Designing a minibinder for large ribosomal subunit protein uL13

The target, uL13 from the Patescibacteria group: MSKTVSNRKMHTIDATHKILGRLASKIALLLTGKGKTNYVPNIDMGDEVIVNNASKMKFSGRKLEQKIYYHHSGYPGGLKERKMKDIFAKDPSELLKKAVYNMLPKNKLRSGRMNRFKINN

The starting binder, 93 residues long: DDDFMELLVDFFADNEKLEKIAKEFFKERKKLKKKLKKASKSEYKKLYKEAKKLAKRMRKVAKELEDQPEEQFMFLKQADDVLQDVEEYIKNQ

This is the structural model for those sequences.
Amino acid sequence: MSKTVSNRKMHTIDATHKILGRLASKIALLLTGKGKTNYVPNIDMGDEVIVNNASKMKFSGRKLEQKIYYHHSGYPGGLKERKMKDIFAKDPSELLKKAVYNMLPKNKLRSGRMNRFKINN
Amino acid sequence: DDDFMELLVDFFADNEKLEKIAKEFFKERKKLKKKLKKASKSEYKKLYKEAKKLAKRMRKVAKELEDQPEEQFMFLKQADDVLQDVEEYIKNQ
């Protein structure tokens, strides 16, 4: 029987009052392991990340509101203008998950890195 | 999703200087993507060269951020993405 040996650390982050973009960047850095002194880019040396209180994240409400208004796609019926606001209201963890996914390098390791990322509201 | 990435820049950090720089880079990426969608095949080499110059500027900013790894990561990510996005678009045409 073979066994995957892992020296991955587990990071628990309280999302309360954390700004979405900075939080997503920090999580992506931890999931990739890029800050480690023994980092090798073709080996997944990233850590595990658990985020609590995702519903208590902080936004720049002004920028989010302005983005929606300026990109007033209108059709069908303004659906796009409420996209980010509606995602947050319905499922804040989905918004954070999507942000982290977009911050991760677009390579074969991304799905495994996302599997090490858990979000609790 | 490019609109989602732009919003992430808007939420980035209490560092007003870096936020402004990131916003400018995202605007340049968006403009380049728009040019690429309207371009003929004869223009692809020129637009890829523009993407390379933009990525180089992003990496230059990141080089000054070794003591701010989350911020550095963001600019390095953008540099990689702008090149990869253009390469993938051209490949799929």
């Amino acid at each position: 029987m073979s066994k995957t040996v892992s020296n991955r650390k587990m990071h628990t982050i309280d999302a309360t009052h954390k700004i979405l973009g900075r939080l997503a960047s920090k999580i992506a850095l931890l999931l990739t392991g890029k800050g480690k002194t023994n980092y090798v880019p073709n080996i997944d040396m990233g850590d595990e990340v658990i985020v609590n209180n995702a519903s208590k994240m902080k936004f720049s409400g002004r920028k989010l509101e302005q983005k929606i208004y300026y990109h007033h796609s209108g059709y069908p019926g303004g659906l796009k203008e409420r996209k980010m606001k509606d995602i947050f209201a319905k499922d804040p963890s989905e918004l954070l998950k999507k942000a982290v996914y977009n911050m991760l390098p677009k390579n074969k390791l991304r799905s495994g890195r996302m599997n090490r990322f858990k979000i609790n509201n | 999703d490019d609109d989602f990435m732009e919003l992430l820049v808007d939420f980035f950090a209490d560092n007003e200087k870096l936020e402004k720089i990131a916003k400018e880079f995202f605007k340049e990426r968006k403009k380049l993507k728009k040019k690429l969608k309207k371009a003929s095949k004869s223009e692809y080499k020129k637009l890829y060269k523009e993407a390379k110059k933009l990525a180089k500027r992003m990496r230059k900013v990141a080089k000054e951020l070794e003591d701010q790894p989350e911020e550095q990561f963001m600019f390095l990510k953008q540099a990689d993405d702008v090149l990869q996005d253009v390469e993938e678009y051209i490949k799929n045409q």

The binder meets the site with two helices. On helix 1, Phe4, Leu7, Leu8 and Phe11 cover a surface that includes target Gly21, Leu64, Met84, Ala99 and Met103. Helix 4 sets Phe73 against target Ala28, Leu29 and Thr32, and forms salt bridges to target Arg22 and Lys106.

Every structure and binding outcome here comes from computation, not experiment. Each mutant is built from the best design so far and compared with it, and substitutions always refer to the binder.

The first mutant, F4I with F73N, is expected to be a weaker binder. Binder Phe4 originally touches target Met84 and Ala99, while Phe73 covers the patch around target Leu29. The mutant cannot be placed reliably, so lost nonpolar packing is only a plausible explanation.

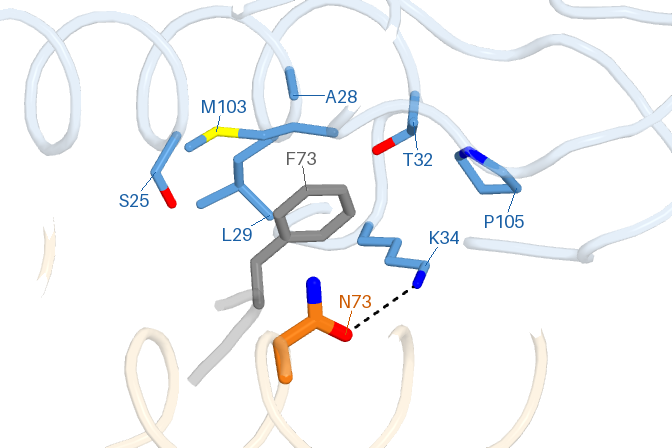
F73N near target Ala28, Leu29 and Met103, with the old side chain gray, the new one orange and target residues blue. These views use one predicted model apiece and draw its polar contacts as dashes; a bond that most other predictions lack is treated as absent in the text.

With D3Q and F73L, predicted binding is about the same. Binder Gln3 finds target Lys80, where aspartate had no steady partner. The smaller Leu73 keeps target Leu29 and Met103 and adds Ser25, but gives up Ala28, Thr32 and Lys34. A ring seems dispensable here, although the starting design is retained.

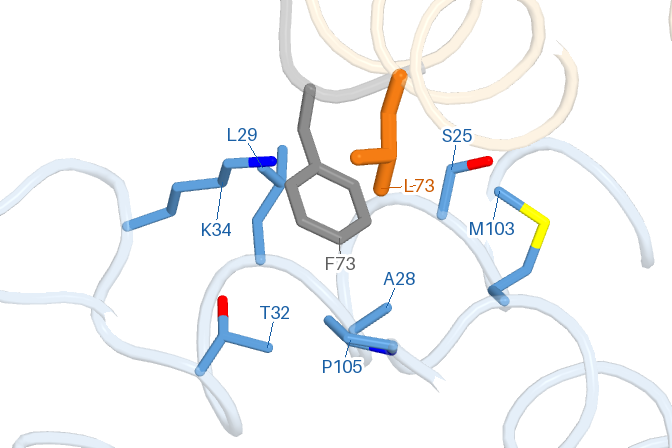
F73L beside target Ser25, Leu29 and Met103.

Combining F4V with D81K is expected to give a much weaker binder. Valine offers less surface to target Met84 and Ala99, and lysine puts a positive charge where binder Asp81 grazed target Lys106. Either could hurt, but there is no dependable pose to check.

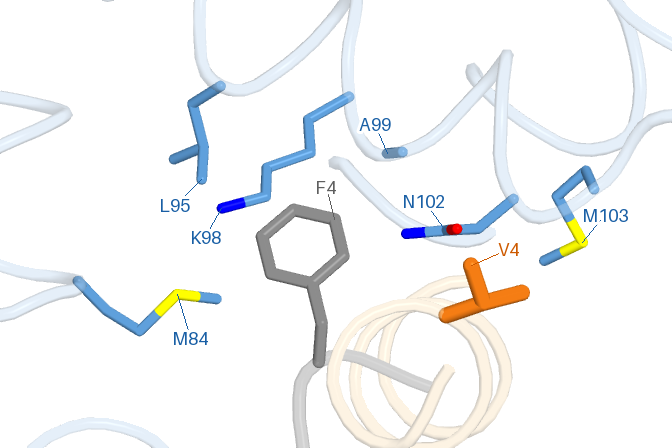
F4V near target Met84 and Ala99, with the mutant laid onto the earlier design's pose.

E70L with K77M is also expected to bind much more weakly. Binder Glu70 lay against target Ser25 and Lys26, and binder Lys77 donated hydrogen bonds to the backbone of target Asn102 and Leu104. Methionine cannot supply those bonds, a possible cause, though the new placement is uncertain.

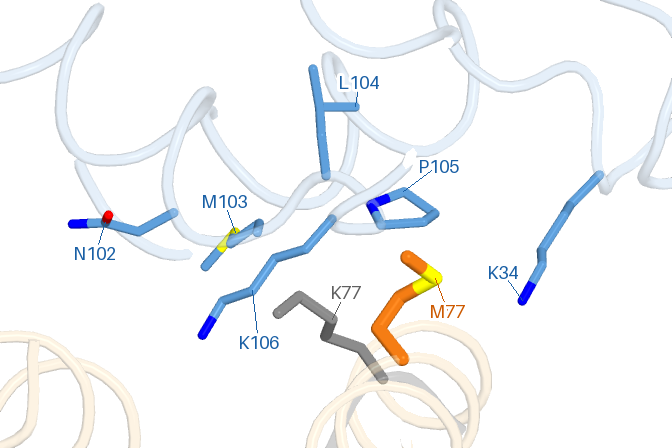
K77M with target Asn102, Met103 and Leu104.

A weaker binder is predicted from E70D and Q84E. The first shortens the side chain beside target Ser25 and Lys26, and the second puts an acid by target Lys106. That pairing looks attractive, and without a trustworthy pose the loss goes unexplained.

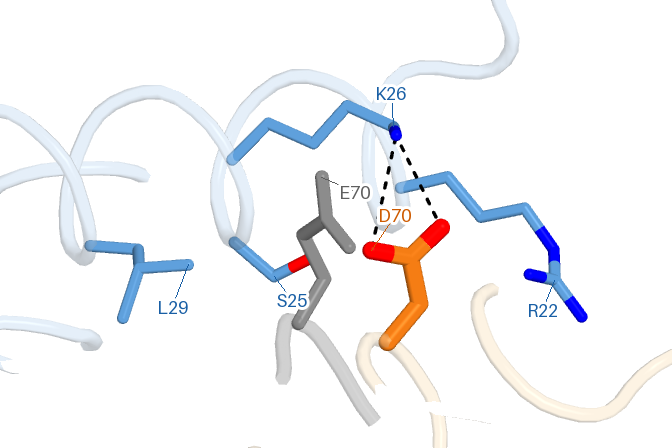
E70D near target Arg22, Ser25 and Lys26.

The mutant carrying F11H and Q84Y is expected to be a much stronger binder. The pose shifts, and where binder Phe11 lay against target Gly21, Ser60 and Leu64, His11 hydrogen bonds to target Arg22 and Ser25. Its small polar ring appears to suit these polar neighbors. Binder Tyr84 loses glutamine's hydrogen bond to the backbone of target Lys106 but still rests against that residue, whose long side chain can support a ring. Elsewhere, binder Leu7 gains target Met103 and binder Asp10 gains target Ile19 and Gly21, while binder Glu70 leaves target Ser25. Neither substitution can be credited alone, and both are carried forward.

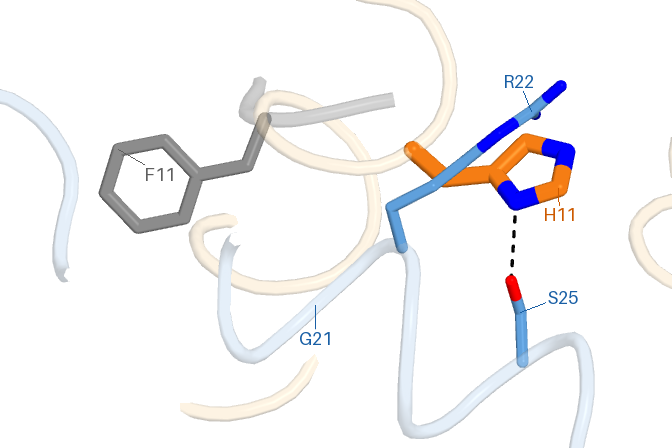
F11H with target Gly21, Arg22 and Ser25, the old binder laid onto the new pose.

H11Y together with Y84E is expected to make a weaker binder. In a shifted pose, binder Tyr11 trades the bonds to target Arg22 and Ser25 for bonds to target Gly21 and Glu81. Binder Glu84 hardly reaches target Lys106, a reminder that opposite charges need not pair up.

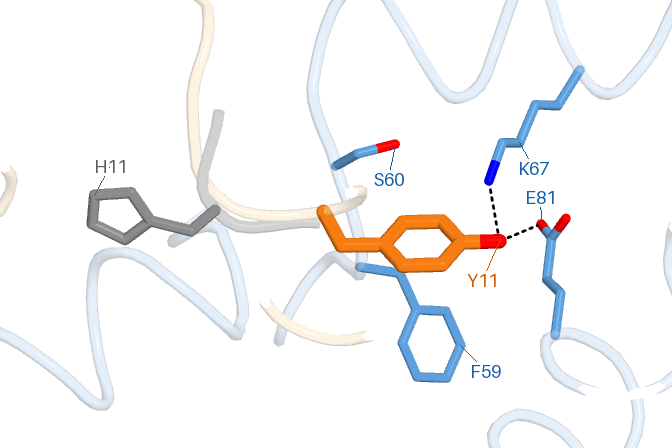
H11Y near target Phe59, Ser60 and Glu81, the old binder laid onto the new pose.

For L7Y with D10L, the prediction is a weaker binder. Binder Leu7 sat among target Leu20, Ala99 and Met103, whereas tyrosine lies by target Phe59, Glu81 and Met84 as the binder moves. Binder Asp10 had hydrogen bonds to target Gly21 and Ser60 and a salt bridge to Lys63. Leucine can make none of these and only touches target Leu64.

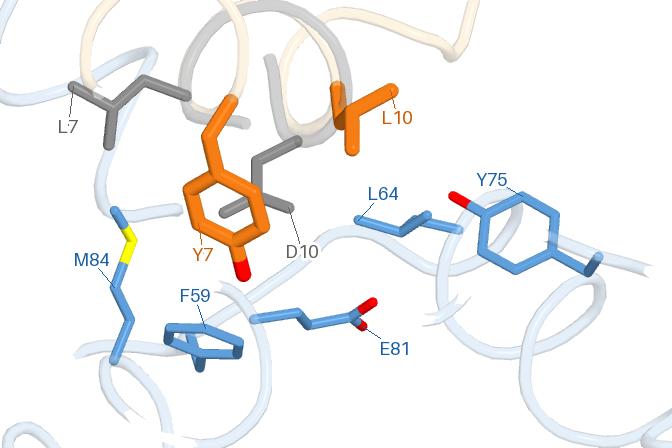
L7Y and D10L near target Phe59, Leu64 and Met84, the old binder laid onto the new pose.

E71Q plus D81L is expected to be a much weaker binder. Binder Glu71 paired with target Arg22, and binder Asp81 hydrogen bonded to the backbone of target Lys106. Removing both acids plausibly loosens helix 4, although no reliable pose emerges.

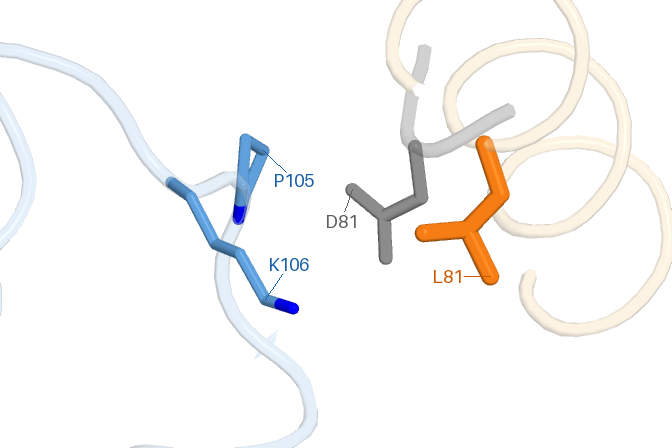
D81L beside target Pro105 and Lys106.

Introducing H11F and F73M should yield a weaker binder, by prediction. The pose changes, and binder Phe11, whose ring cannot replace histidine's hydrogen bonds, settles near target Leu20, Phe59 and Met84. Binder Met73 keeps target Ala28 and Leu29 and adds Met103, but loses Thr32, Lys34 and Pro105.

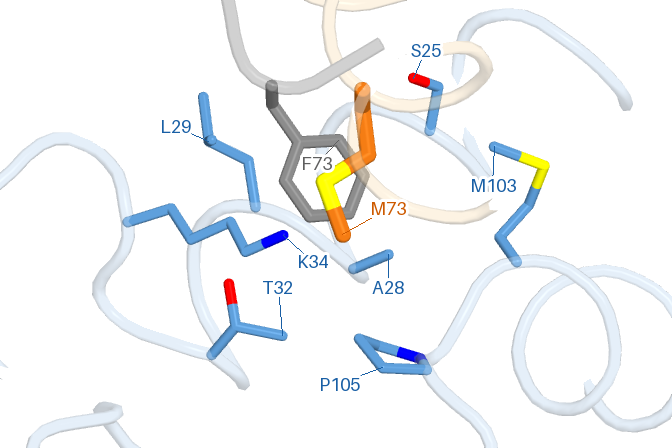
F73M among target Ala28, Leu29, Thr32 and Met103.

With F4N and Y84S, a much weaker binder is expected. Binder position 4 moves from target Met103 to Asn102, and Ser84 has no lasting contact where tyrosine met target Lys106. Binder Asp10 and His11 also lose hydrogen bonds to target Gly21 and Arg22, respectively. Small polar groups apparently cannot stand in for this pair of rings.

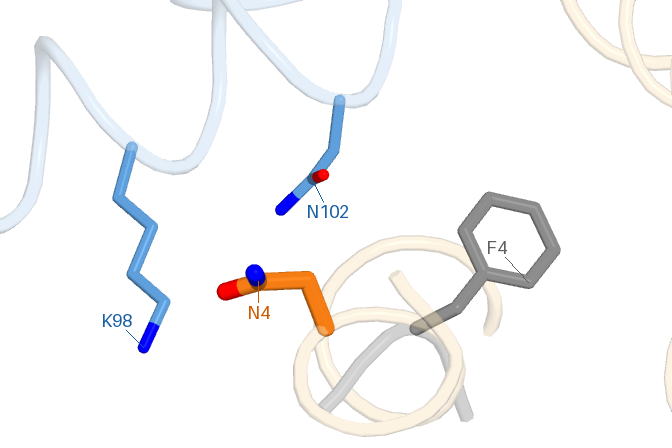
F4N near target Lys98 and Asn102, the old binder laid onto the new pose.

The pair D3Q and D81E is expected to make a much weaker binder. Binder Gln3 exchanges a salt bridge to target Lys67 for contacts with target Tyr69 and Asn102. Binder Glu81 keeps the backbone bond to target Lys106, but binder Lys33 now approaches that like charge, and binder Phe73 loses target Pro105. These modest changes do not fully explain so large a drop.

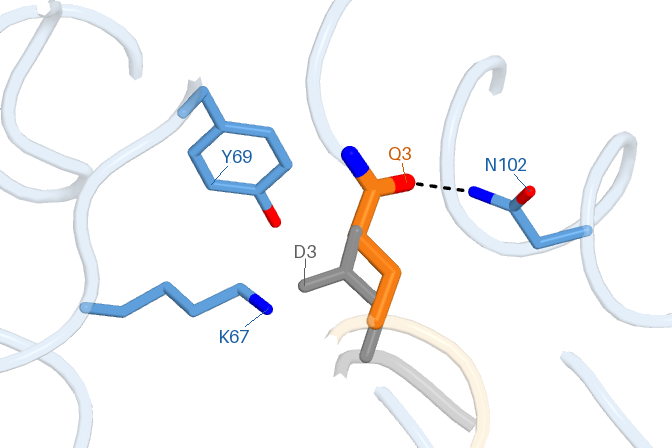
D3Q with target Lys67, Tyr69 and Asn102.

L7V with D80W is likewise predicted to bind much more weakly. The shorter binder Val7 holds target Ala99 and Met103 but no longer reaches Leu20. Binder Trp80 spreads over target Tyr39, Pro41 and Pro105 at the cost of aspartate's salt bridge to target Lys34. The added surface does not seem to repay the losses.

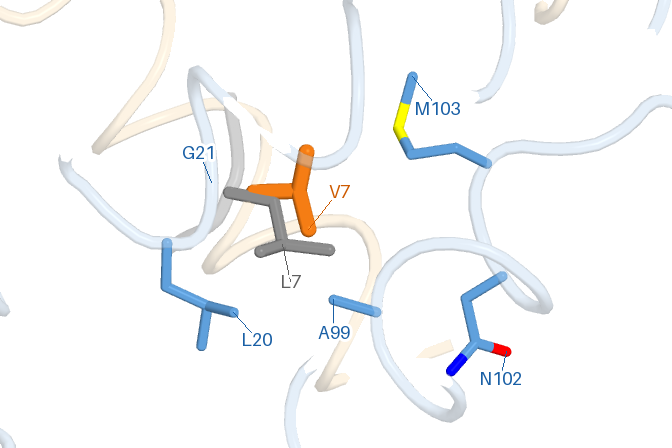
L7V among target Leu20, Ala99 and Met103.

From E6F and H11Q, a weaker binder is expected. Binder Phe6 touches target His71, whereas glutamate paired with target Lys67. Binder Gln11 only contacts target Gly21 in the altered pose, which suggests that polarity alone cannot reproduce histidine's bonds.

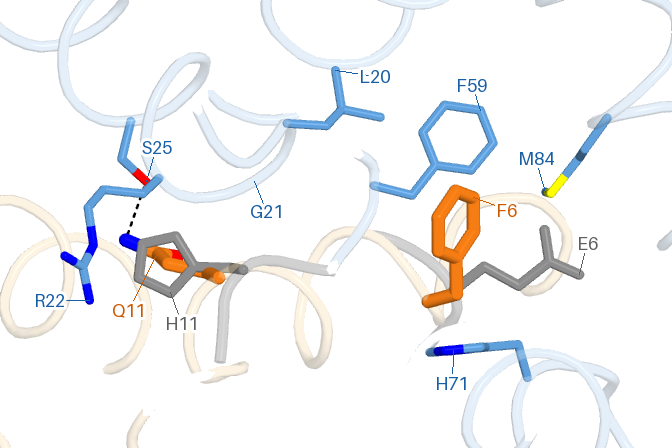
H11Q and E6F near target Gly21, Arg22 and His71, the old binder laid onto the new pose.

The mutant with E71D and F73Y is expected to be a stronger binder. Binder Asp71, though shorter, preserves the salt bridge to target Arg22. Binder Tyr73 loses target Pro105 but keeps the ring against target Ala28, Leu29, Thr32 and Lys34, and adds a hydrogen bond to the backbone of target Met103. A hydroxyl that finds a partner while the ring stays packed is a plausible gain, though the substitutions are not separated. Both join the best design so far.

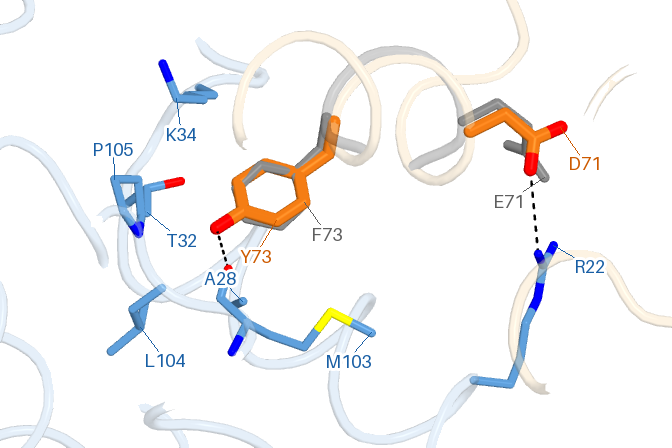
F73Y and E71D with target Arg22, Thr32 and Met103.

D3E and E19L leave expected binding essentially unchanged, and are not kept. Binder Glu3 only brushes target Lys67, so aspartate's salt bridge there may matter little. Binder position 19, on helix 2, makes no steady contact before or after.

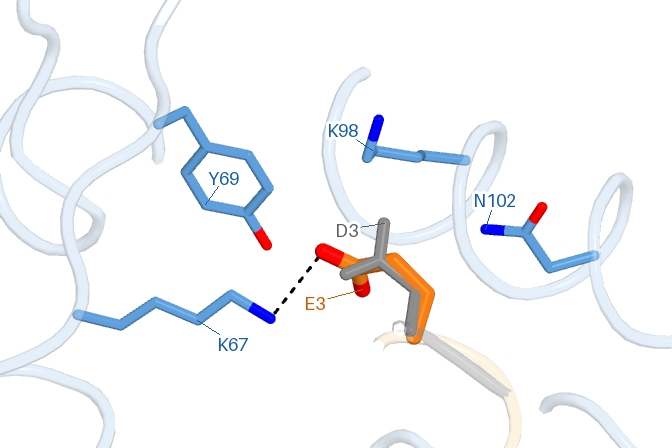
D3E near target Lys67, Tyr69, Lys98 and Asn102.

Y73M combined with D85E is expected to be a weaker binder. Binder Glu85 maintains the salt bridge to target Lys106. Binder Met73, however, loses target Thr32, Lys34 and the bond to Met103, and binder His11 loses a bond to target Arg22. The contacts point toward position 73 without isolating it.

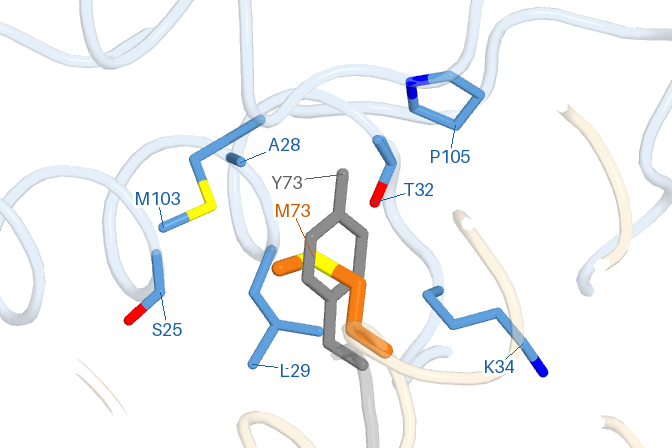
Y73M near target Ala28, Leu29, Thr32 and Met103.

With L7E and D71E, the binder is expected to be weaker. Either acid at binder position 71 pairs with target Arg22. Binder Glu7 leaves leucine's nonpolar patch for target Lys80, close to the like charge of target Glu81. The pose shifts and binder Asp3 and Glu6 lose their bridges to target Lys67, perhaps because a charge fits leucine's place poorly.

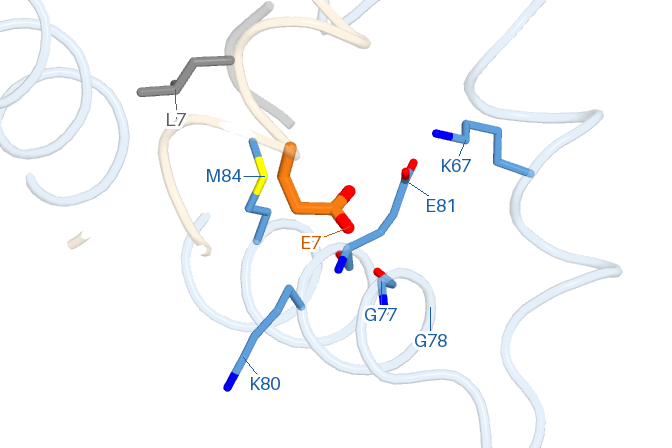
L7E near target Lys80 and Glu81, the old binder laid onto the new pose.

H11Y and D81Y together are expected to give a much weaker binder. Bulkier rings replace the side chains that bonded to target Arg22 and Ser25 and to the backbone of target Lys106. Both sites may be disrupted, but the pose is too uncertain to say.

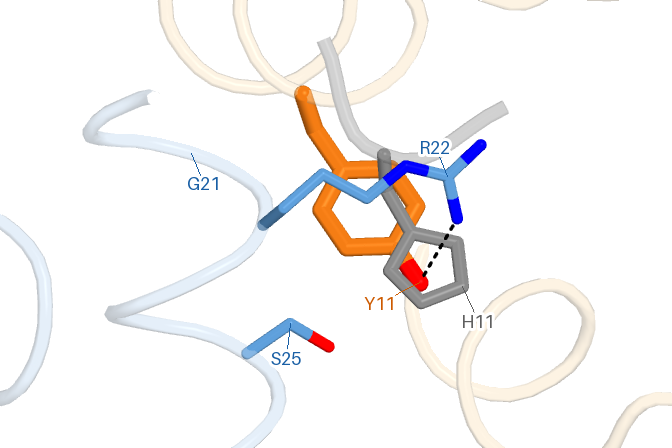
H11Y beside target Gly21, Arg22 and Ser25.

The best design overall carries F11H, E71D, F73Y and Q84Y. Its interface is modelled with confidence, and it is expected to be a much stronger binder than the starting design.

Its sequence: DDDFMELLVDHFADNEKLEKIAKEFFKERKKLKKKLKKASKSEYKKLYKEAKKLAKRMRKVAKELEDQPEDQYMFLKQADDVLYDVEEYIKNQ

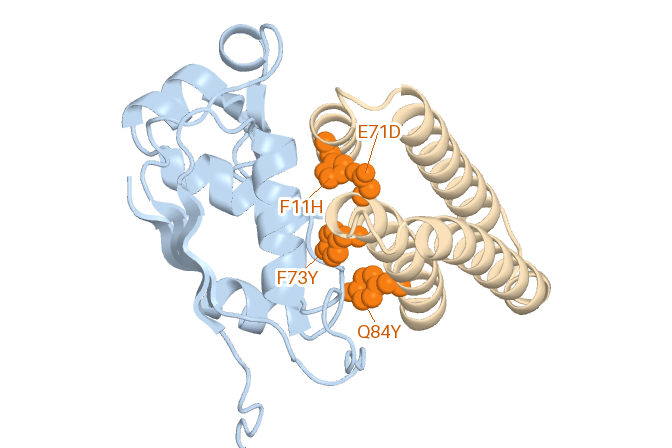
The final complex, with the target pale blue, the binder pale orange and side chains that differ from the start as orange spheres.

On binder helix 1, the predictions favor nonpolar Phe4 and Leu7 against target Met103, with the leucine also reaching target Leu20 and Ala99. Around them they favor specific polar partners: Glu6 for target Lys67, Asp10 for target Gly21, Ser60 and Lys63, and His11 for target Arg22 and Ser25.

On binder helix 4, they favor Tyr73 on the patch around target Leu29, Lys77 bonding to the target backbone, and Tyr84 against target Lys106. Acids complement this basic target, with binder positions 70 and 71 facing its Arg22, position 80 its Lys34, and positions 81 and 85 its Lys106.

Since substitutions came in pairs, each preference is an inference. Within that limit, the predictions argue against shrinking binder Phe4, changing the size or charge of Leu7, replacing His11 or Asp81, putting small or acidic residues at position 84, and trading paired charges for hydrophobic bulk.